# A nanobody interface on bat CEACAM1

## The starting complex

The starting design was a 113-residue nanobody (VHH) directed against carcinoembryonic antigen-related cell adhesion molecule 1 (CEACAM1) from Microchiroptera. Residues are numbered sequentially along each chain, not by an antibody convention.

Target sequence: MESLSAPVGRGPVPWNWLLLAVSLLNFWSLPTTAQLAIVSTNATEGQDVILRIRNKPPNVRGFMWYRGEEANYKHNIARLGMLQGHRPGPEHSGREQINFDGSLLIKNVTVKDTGIYTIVVYLPDSKKEIGFGRLNVYGE

Starting nanobody: QVQLVESGGGLVQPGRSLRLSCAASGYPNGFLGMAWYRQAPGKQRELVASIFNDGSTEYADSVKGRFTISRDNGKNTVYLQMNSLKPEDTAVYYCNVFFGAYWGQGTQVTVSS

Modelled complex:
């Protein structure tokens, strides 16, 4: 009468479970906040370059830009505080300026400007985020 | 939230010294540096000295060689040692975390004959 179909009746994976798994994977693969990063950029010597950032969080209090992978003060190019203004660091060459959106302008780049850059973004409640990217400057 | 209390100001004669203190509570695990600022009457608040989490320091040109910023290990206290004070150092002195939006009452320093 009843019970002819076993509870384990479906093949390897029911279509309903496949749709559910795909939906859960999409949910879990979409981060609620994407990671801060510097857009890697190519340039030719003598150009002015803007290093742009992606996924900037809201309510930024300030930006610190660094040459290389370490966010130590000796590598600081410059900082921009929304209340404190722009201030050069030890790696500032006179060619760099942080724009209000957090991007870094480097005027008249040379091959010596090639390398990894670090951005640290300061937020309310003593929080910060760090991002990395590369500038490649080619000779002519 | 970081809370900062400035102290140590006073009235002194030119050439004398003062030591300012900035006691912090709620200060995060070394992610923020701290700095001293000052504001004289009719002027904008200016950076005087900074101390970074790695112990590096920086100074305004007007105070280099006379002022020293330091931090007490084990206490969240930052100091400003001010030597060879000049009348132009007269101001209200404030401390803050880097990029902080909160400003306390500050501590008055007056250098006068």
């Amino acid at each position: 009468m009843e019970s002819l179909s076993a509870p384990v009746g479906r093949g390897p994976v029911p279509w309903n479970w496949l749709l559910l798994a795909v939906s859960l994977l999409n949910f879990w693969s979409l981060p609620t906040t994407a990671q801060l990063a510097i857009v890697s950029t190519n340039a030719t010597e003598g150009q002015d370059v803007i290093l742009r950032i992606r996924n900037k969080p809201p309510n930024v209090r300030g930006f610190m830009w660094y040459r290389g992978e370490e966010a130590n003060y000796k590598h600081n190019i410059a900082r921009l505080g929304m209340l404190q203004g722009h201030r050069p660091g030890p790696e500032h060459s006179g060619r760099e300026q942080i724009n209000f959106d957090g991007s870094l302008l480097i005027k008249n780049v040379t091959v010596k400007d090639t390398g990894i850059y670090t951005i640290v973004v300061y937020l309310p409640d003593s929080k910060k985020e760090i991002g990395f990217g590369r500038l490649n400057v080619y000779g002519e | 939230q970081v809370q900062l209390v400035e102290s140590g100001g006073g009235l002194v004669q030119p050439g004398r010294s003062l030591r300012l203190s900035c006691a912090a509570s709620g200060y995060p695990n070394g992610f923020l540096g701290m700095a001293w600022y000052r504001q004289a009457p009719g002027k904008q608040r200016e950076l005087v000295a900074s101390i970074f989490n790695d112990g590096s320091t920086e100074y305004a040109d007007s105070v280099k060689g006379r002022f020293t910023i330091s931090r007490d290990n084990g206490k969240n206290t930052v100091y400003l040692q001010m030597n060879s004070l000049k009348p132009e150092d007269t101001a209200v002195y404030y401390c803050n975390v880097f990029f902080g939006a909160y400003w306390g009452q500050g501590t008055q320093v007056t250098v006068s004959s």

All structures were computed, and every statement about binding rests on a predicted interface score, not on measurement.

The nanobody lay across a face of target strands and the adjoining loops. In CDR3, Phe99 rested against the target's Arg61, Gly62, Met64, Arg79, Gly81 and Tyr122. Beside it, Phe98 touched target Met64, and the backbone of Gly100 hydrogen-bonded to target Gln84. In CDR1, Pro28 and Leu32 met target Ser126, with Leu32 also reaching Tyr122. The CDR2 residues Phe52, Asp54, Ser56 and Glu58 gathered around the target's helical Tyr73. Glu58 also formed salt bridges with target Arg79 and Arg87, and framework Leu47 lay against the latter.

Each variant carried one nanobody mutation and was compared with the reference, the best design up to that point.

## The target loops at Ser126 and Gln84

The CDR1 mutation Pro28Thr left predicted binding essentially unchanged and was not kept. Proline had rested on target Ser126, whereas threonine only grazed Asp125. Its hydroxyl found no hydrogen-bond partner on the target, suggesting that polarity alone offered little here.

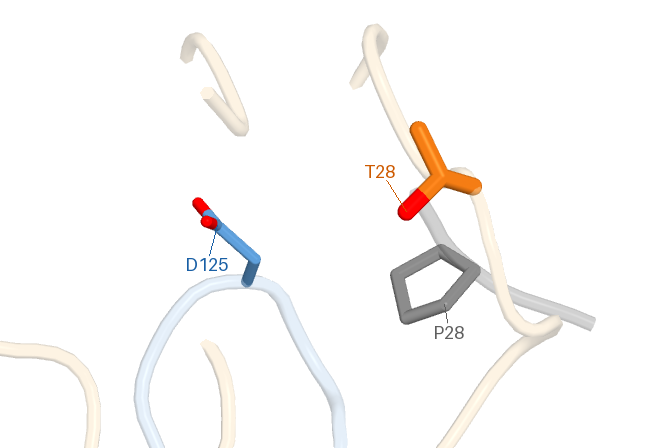
Pro28Thr near target Asp125, with the old binder laid onto the new pose; in the close-ups, the old side chain is gray, the new one orange and target residues blue. The close-ups each come from a single predicted structure, whose polar contacts are dashed; some don't hold up in repeat predictions, and the text doesn't count them.

With Pro28Asn, predicted binding was stronger, and this variant became the reference. Asparagine replaced the proline's packing with a hydrogen bond to target Ser126, plausibly because its amide reaches farther than a threonine hydroxyl. Elsewhere, nanobody Leu32 shifted from target Ser126 to Met64, Trp103 met target Leu83, and Asp54 lost its bond to the backbone of target Tyr73.

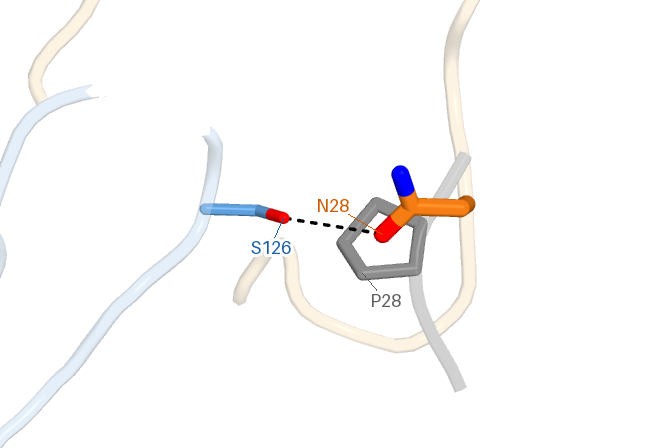
Pro28Asn beside target Ser126.

Gly100Thr, in CDR3, increased predicted affinity and was carried forward. The backbone hydrogen bond to target Gln84 persisted, nanobody Phe99 added one of its own, and Asp54 recovered its bond to target Tyr73. Nanobody Tyr37 and Trp103 drew away from target Gln84 and Leu83, respectively. Because threonine made no new contact itself, it may have helped by restricting a backbone that glycine had left flexible.

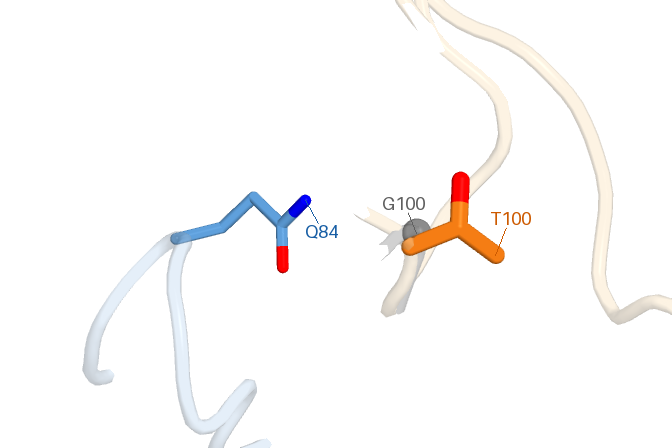
Gly100Thr beside target Gln84.

## CDR2 and CDR1 at the edges of the site

Ser56Lys, in CDR2, gave a far poorer predicted binder and was discarded. Lysine lay against target Tyr73 as serine had, but the hydrogen bonds from nanobody Asp54 to Tyr73 and from Phe99 to target Gln84 disappeared. A long, positive side chain may have been ill suited to a region where the target already presents Arg79 and Arg87.

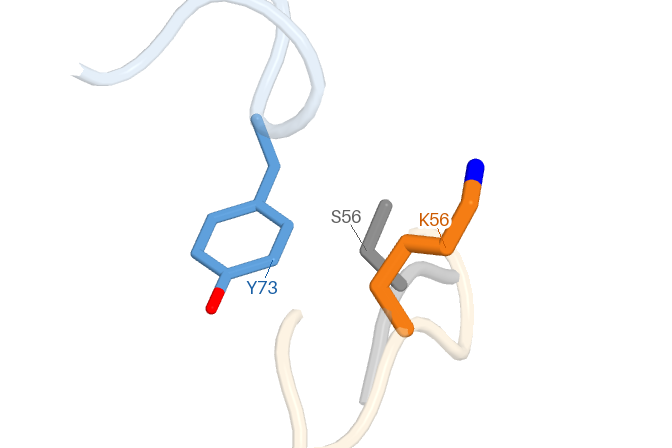
Ser56Lys beside target Tyr73.

The reversion Asn28Pro was predicted to weaken binding greatly, so asparagine stayed. Proline again rested on target Ser126 but could not hydrogen-bond to it through its side chain. Nanobody Phe31 also lost touch with Ser126, and Phe99 lost its bond to target Gln84. The value of asparagine therefore held with Thr100 present.

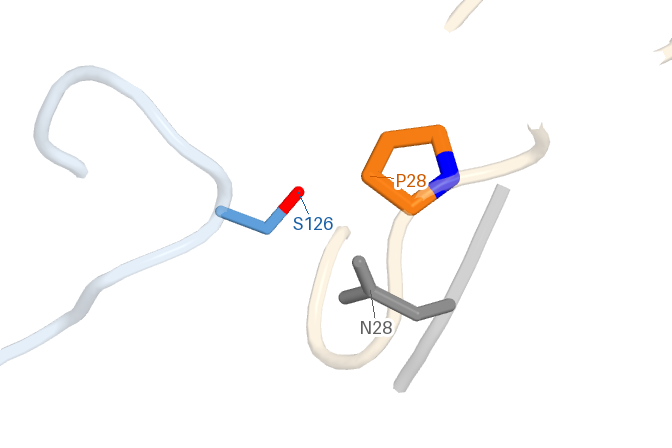
Asn28Pro beside target Ser126.

## CDR3 and CDR1 over the target strands

Phe98Val, in CDR3, was superior by the score and became the reference. By this stage Phe98 made only glancing contact with target Arg79, and valine did the same. Nanobody Phe52 gained packing against Arg79, while Phe99 gave up its backbone bond to target Gln84. Removing a bulky, little-used ring perhaps allowed its neighbours to settle, although the contacts did not establish this.

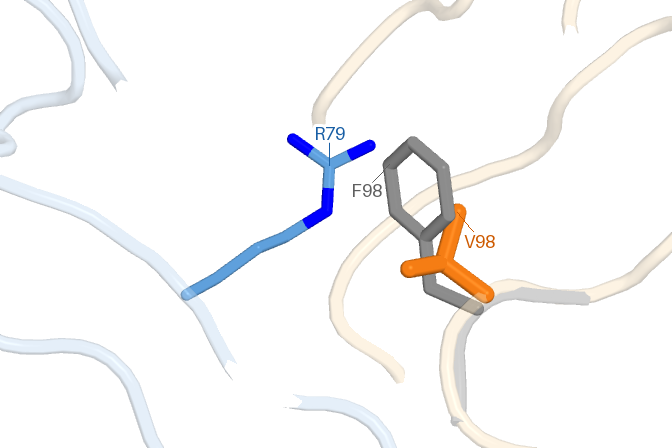
Phe98Val near target Arg79.

Predicted affinity decreased with Thr100Trp, and threonine was retained. Tryptophan preserved the backbone bond to target Gln84 and added packing against Arg61, Tyr122 and Leu123, while nanobody Phe99 regained its bond to Gln84. These gains did not explain the result. Accommodating the large indole may have carried a cost that the compact threonine avoided.

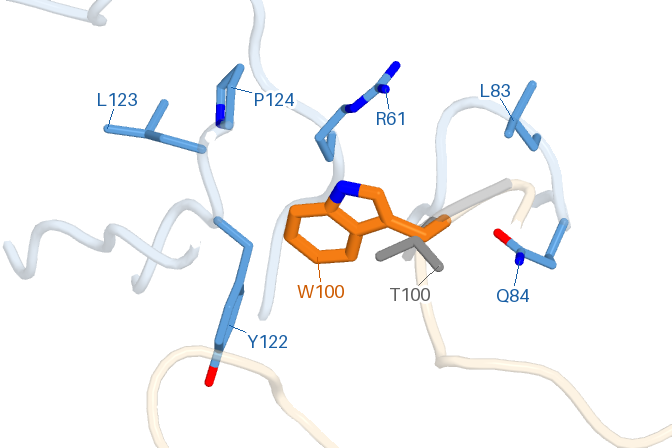
Thr100Trp among target Arg61, Gln84, Tyr122 and Leu123.

Leu32Tyr, in CDR1, made predicted binding much weaker and was rejected. Like leucine, tyrosine lay against target Met64 and Tyr122, and it added a hydrogen bond to target Tyr66. However, nanobody Asn28 lost its bond to target Ser126, and Phe99 lost contact with target Arg61 and Leu80. The larger ring apparently gained its new bond at the expense of the surrounding fit.

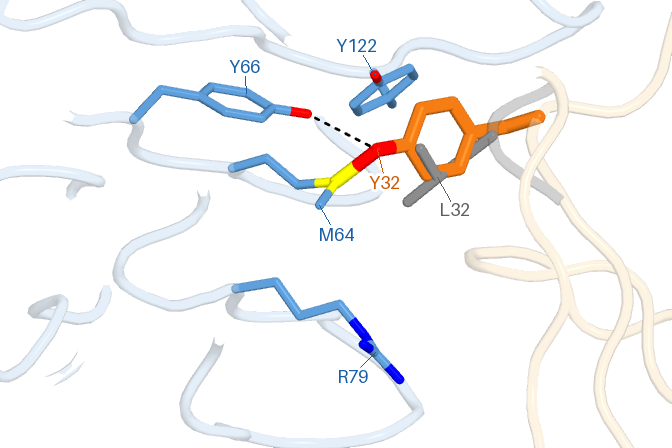
Leu32Tyr with target Met64, Tyr66 and Tyr122.

The CDR3 variant Phe99Met was far inferior by the score and was not adopted. Phenylalanine had filled a site formed by target Arg61, Gly62, Phe63, Met64, Arg79, Leu80, Gly81 and Tyr122, and methionine reached all of these except Arg61. Nanobody Tyr37 gained contact with target Gln84, but Asn28 and Asp54 lost their hydrogen bonds to the target. Glycines leave a strand surface exposed, and a flat, rigid ring probably covered it better than a flexible chain.

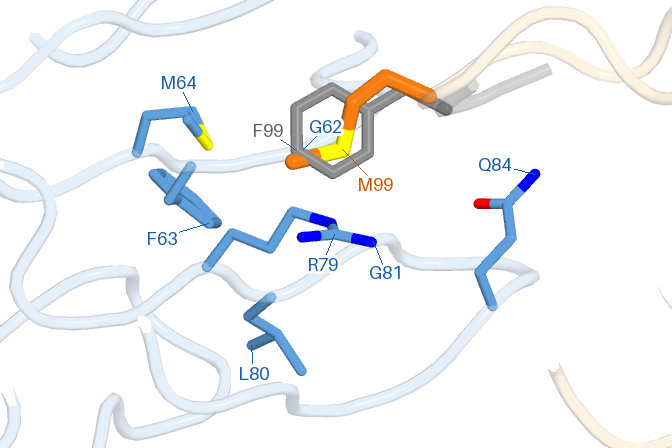
Phe99Met against target Gly62, Phe63, Met64, Arg79, Leu80 and Gly81.

Leu32Asn sharply decreased predicted affinity, and leucine remained. Asparagine kept the contact with target Tyr122 but not that with Met64. The backbone of nanobody Gly30 gained a hydrogen bond to target Ser126, yet Asn28 and Phe31 both lost hold of that serine, and Phe99 separated from target Leu80. Together with the tyrosine variant, this suggested that position 32 needed a nonpolar side chain of moderate size.

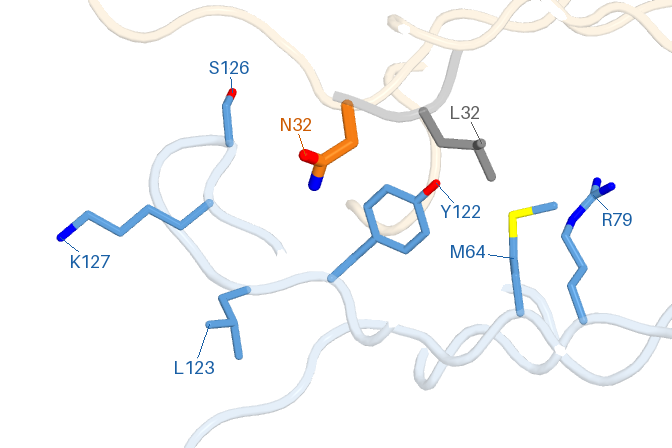
Leu32Asn near target Met64, Tyr122 and Ser126.

Phe99Tyr produced a much poorer predicted binder and was set aside. The variant could not be placed on the target with confidence, so no new contacts could be assigned. Tyrosine differs only by a hydroxyl, which the closely packed phenylalanine site may have had neither the room nor a polar partner to accept.

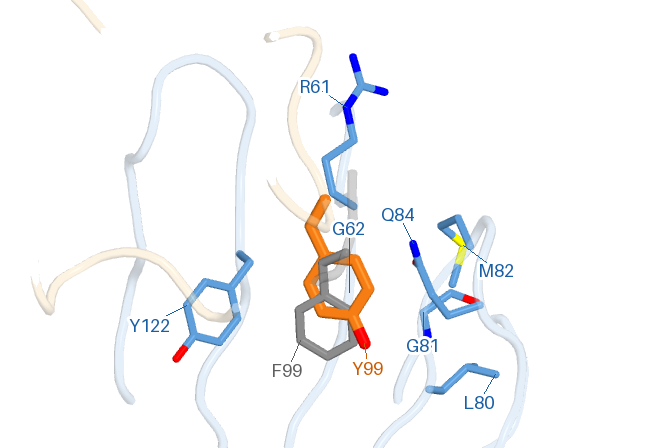
Phe99Tyr with target Arg61, Gly62, Leu80, Gly81 and Tyr122.

## The arginine patch and the CDR1 and CDR3 loops

Glu58Asp, in CDR2, was comparable by the score, and the reference stood. The shorter aspartate preserved the salt bridges to target Arg79 and Arg87 and still touched Tyr73, though without glutamate's hydrogen bond. Nanobody Ser50 and the Tyr59 backbone gained bonds to Arg79 and Arg87, respectively. Negative charge seemed to suit this patch at either side-chain length.

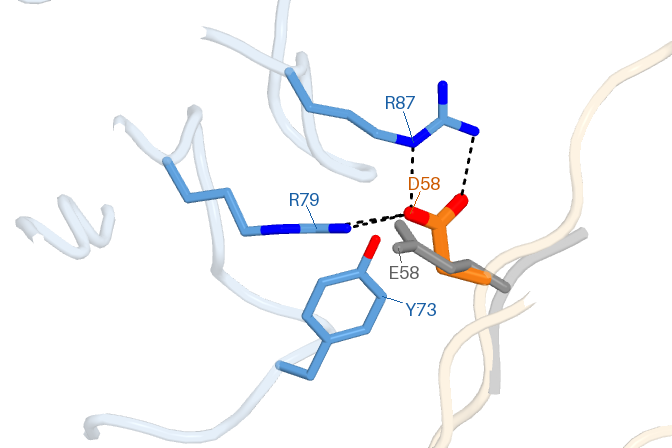
Glu58Asp with target Tyr73, Arg79 and Arg87.

Gly30Ser, in CDR1, was predicted to weaken binding and was dropped. Glycine had only skimmed target Tyr122, Ser126 and Lys128. Serine pressed against Ser126, and nanobody Asn28 lost its hydrogen bond to that residue. Even a small side chain may have disturbed the loop shape that positioned the asparagine.

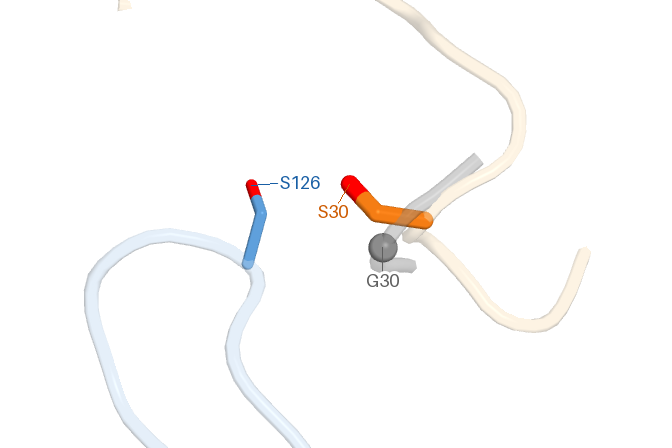
Gly30Ser beside target Ser126.

Predicted affinity was about the same with Asn96Val, in CDR3, which was not carried forward. Asparagine had hydrogen-bonded to target Gln84, whereas valine scarcely reached it. The backbone of nanobody Phe99 regained its bond to Gln84, possibly offsetting the loss.

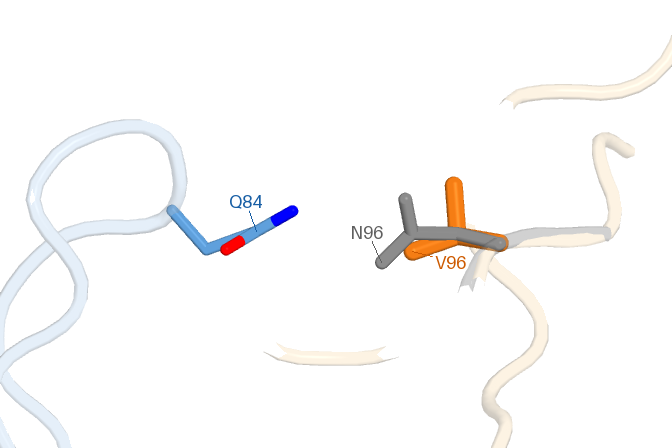
Asn96Val near target Gln84.

With Gly30Pro, predicted binding was far weaker, and glycine was kept. The light contacts of glycine gave way to no consistent contact with the target. So small a direct loss pointed to a conformational cause: glycine permits backbone angles that are unfavorable for serine and inaccessible to proline.

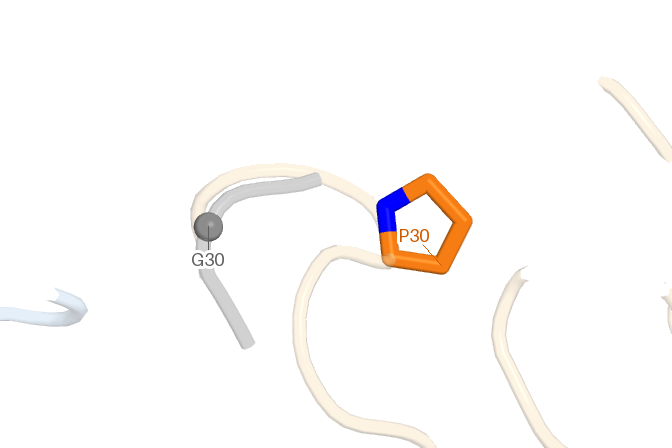
Gly30Pro, with the old binder laid onto the new pose and no target residue close enough to be drawn.

Asn28Glu made no appreciable difference to predicted binding, so the reference kept asparagine. Glutamate maintained the hydrogen bond to target Ser126 and also packed against it. The residues that made this bond thus both fared well, whereas proline and threonine, which did not, had been equivalent to each other.

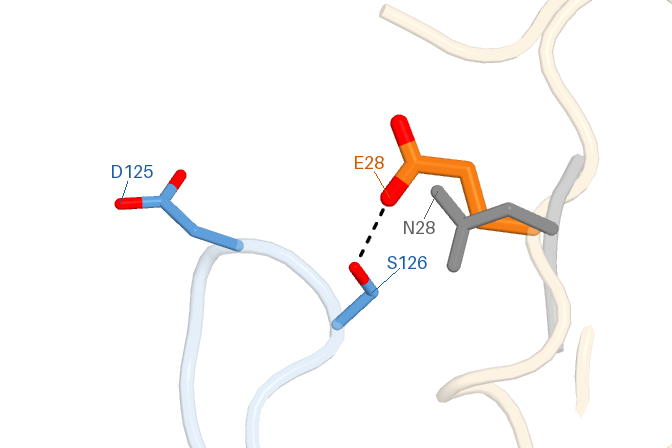
Asn28Glu near target Asp125 and Ser126.

Phe99Arg was predicted to weaken binding severely and was rejected. No reliable binding pose emerged. Arginine would have exchanged a nonpolar ring for a positive charge between target Arg61 and Arg79, probably incurring both repulsion and poorer packing.

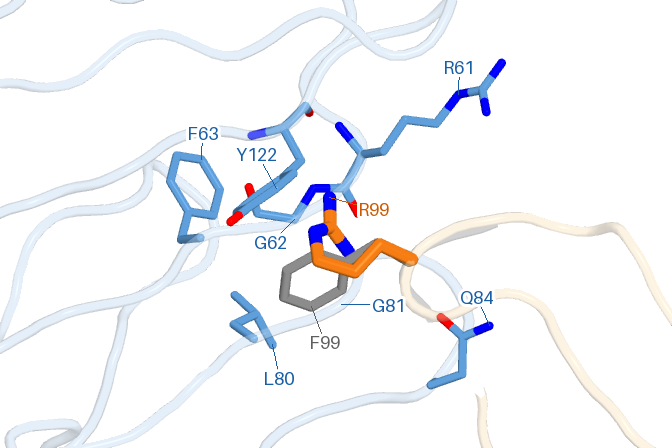
Phe99Arg laid onto the earlier design's pose, with target Arg61, Gly62, Phe63, Gly81 and Tyr122.

## The complex as a whole

The best design combined Pro28Asn, Phe98Val and Gly100Thr. It was a far better predicted binder than the starting nanobody, and its interface was modelled with confidence.

Final nanobody: QVQLVESGGGLVQPGRSLRLSCAASGYNNGFLGMAWYRQAPGKQRELVASIFNDGSTEYADSVKGRFTISRDNGKNTVYLQMNSLKPEDTAVYYCNVVFTAYWGQGTQVTVSS

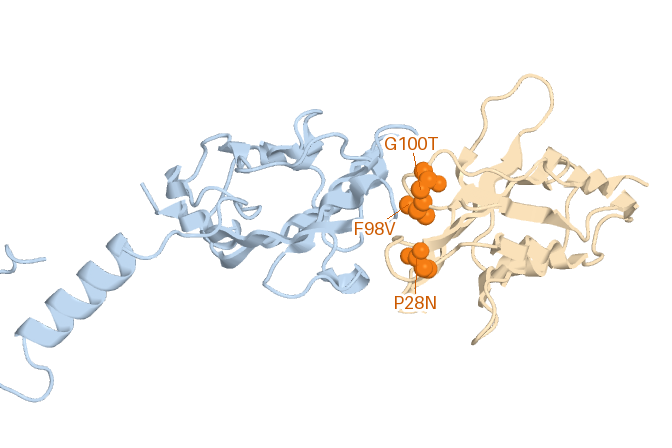
The whole final complex, with the target pale blue, the nanobody pale orange and the side chains that differ from the start as orange spheres.

The predictions favored an interface centered on nanobody Phe99, lying on the target strands around Gly62 and Gly81, with Leu32 covering target Met64 and Tyr122. Neither position tolerated the replacements tried. Around this core, they favored a side chain at 28 able to hydrogen-bond to target Ser126, either asparagine or glutamate, supported by glycine at 30. An acid at 58 suited target Arg79 and Arg87, while Phe52, Asp54 and a small Ser56 engaged target Tyr73. Compact, branched residues were preferred on either side of Phe99: valine at 98 and threonine at 100, whose backbone bonded to target Gln84. Position 96 accepted asparagine or valine.

The predictions disfavored positive charge at 56 or 99, an added hydroxyl or a flexible chain at 99, polar or oversized residues at 32, replacement of Gly30, and large rings at 98 or 100. Added contacts did not by themselves improve predicted binding, particularly when they came at the cost of the packing around Phe99 or the hydrogen bond from position 28 to target Ser126.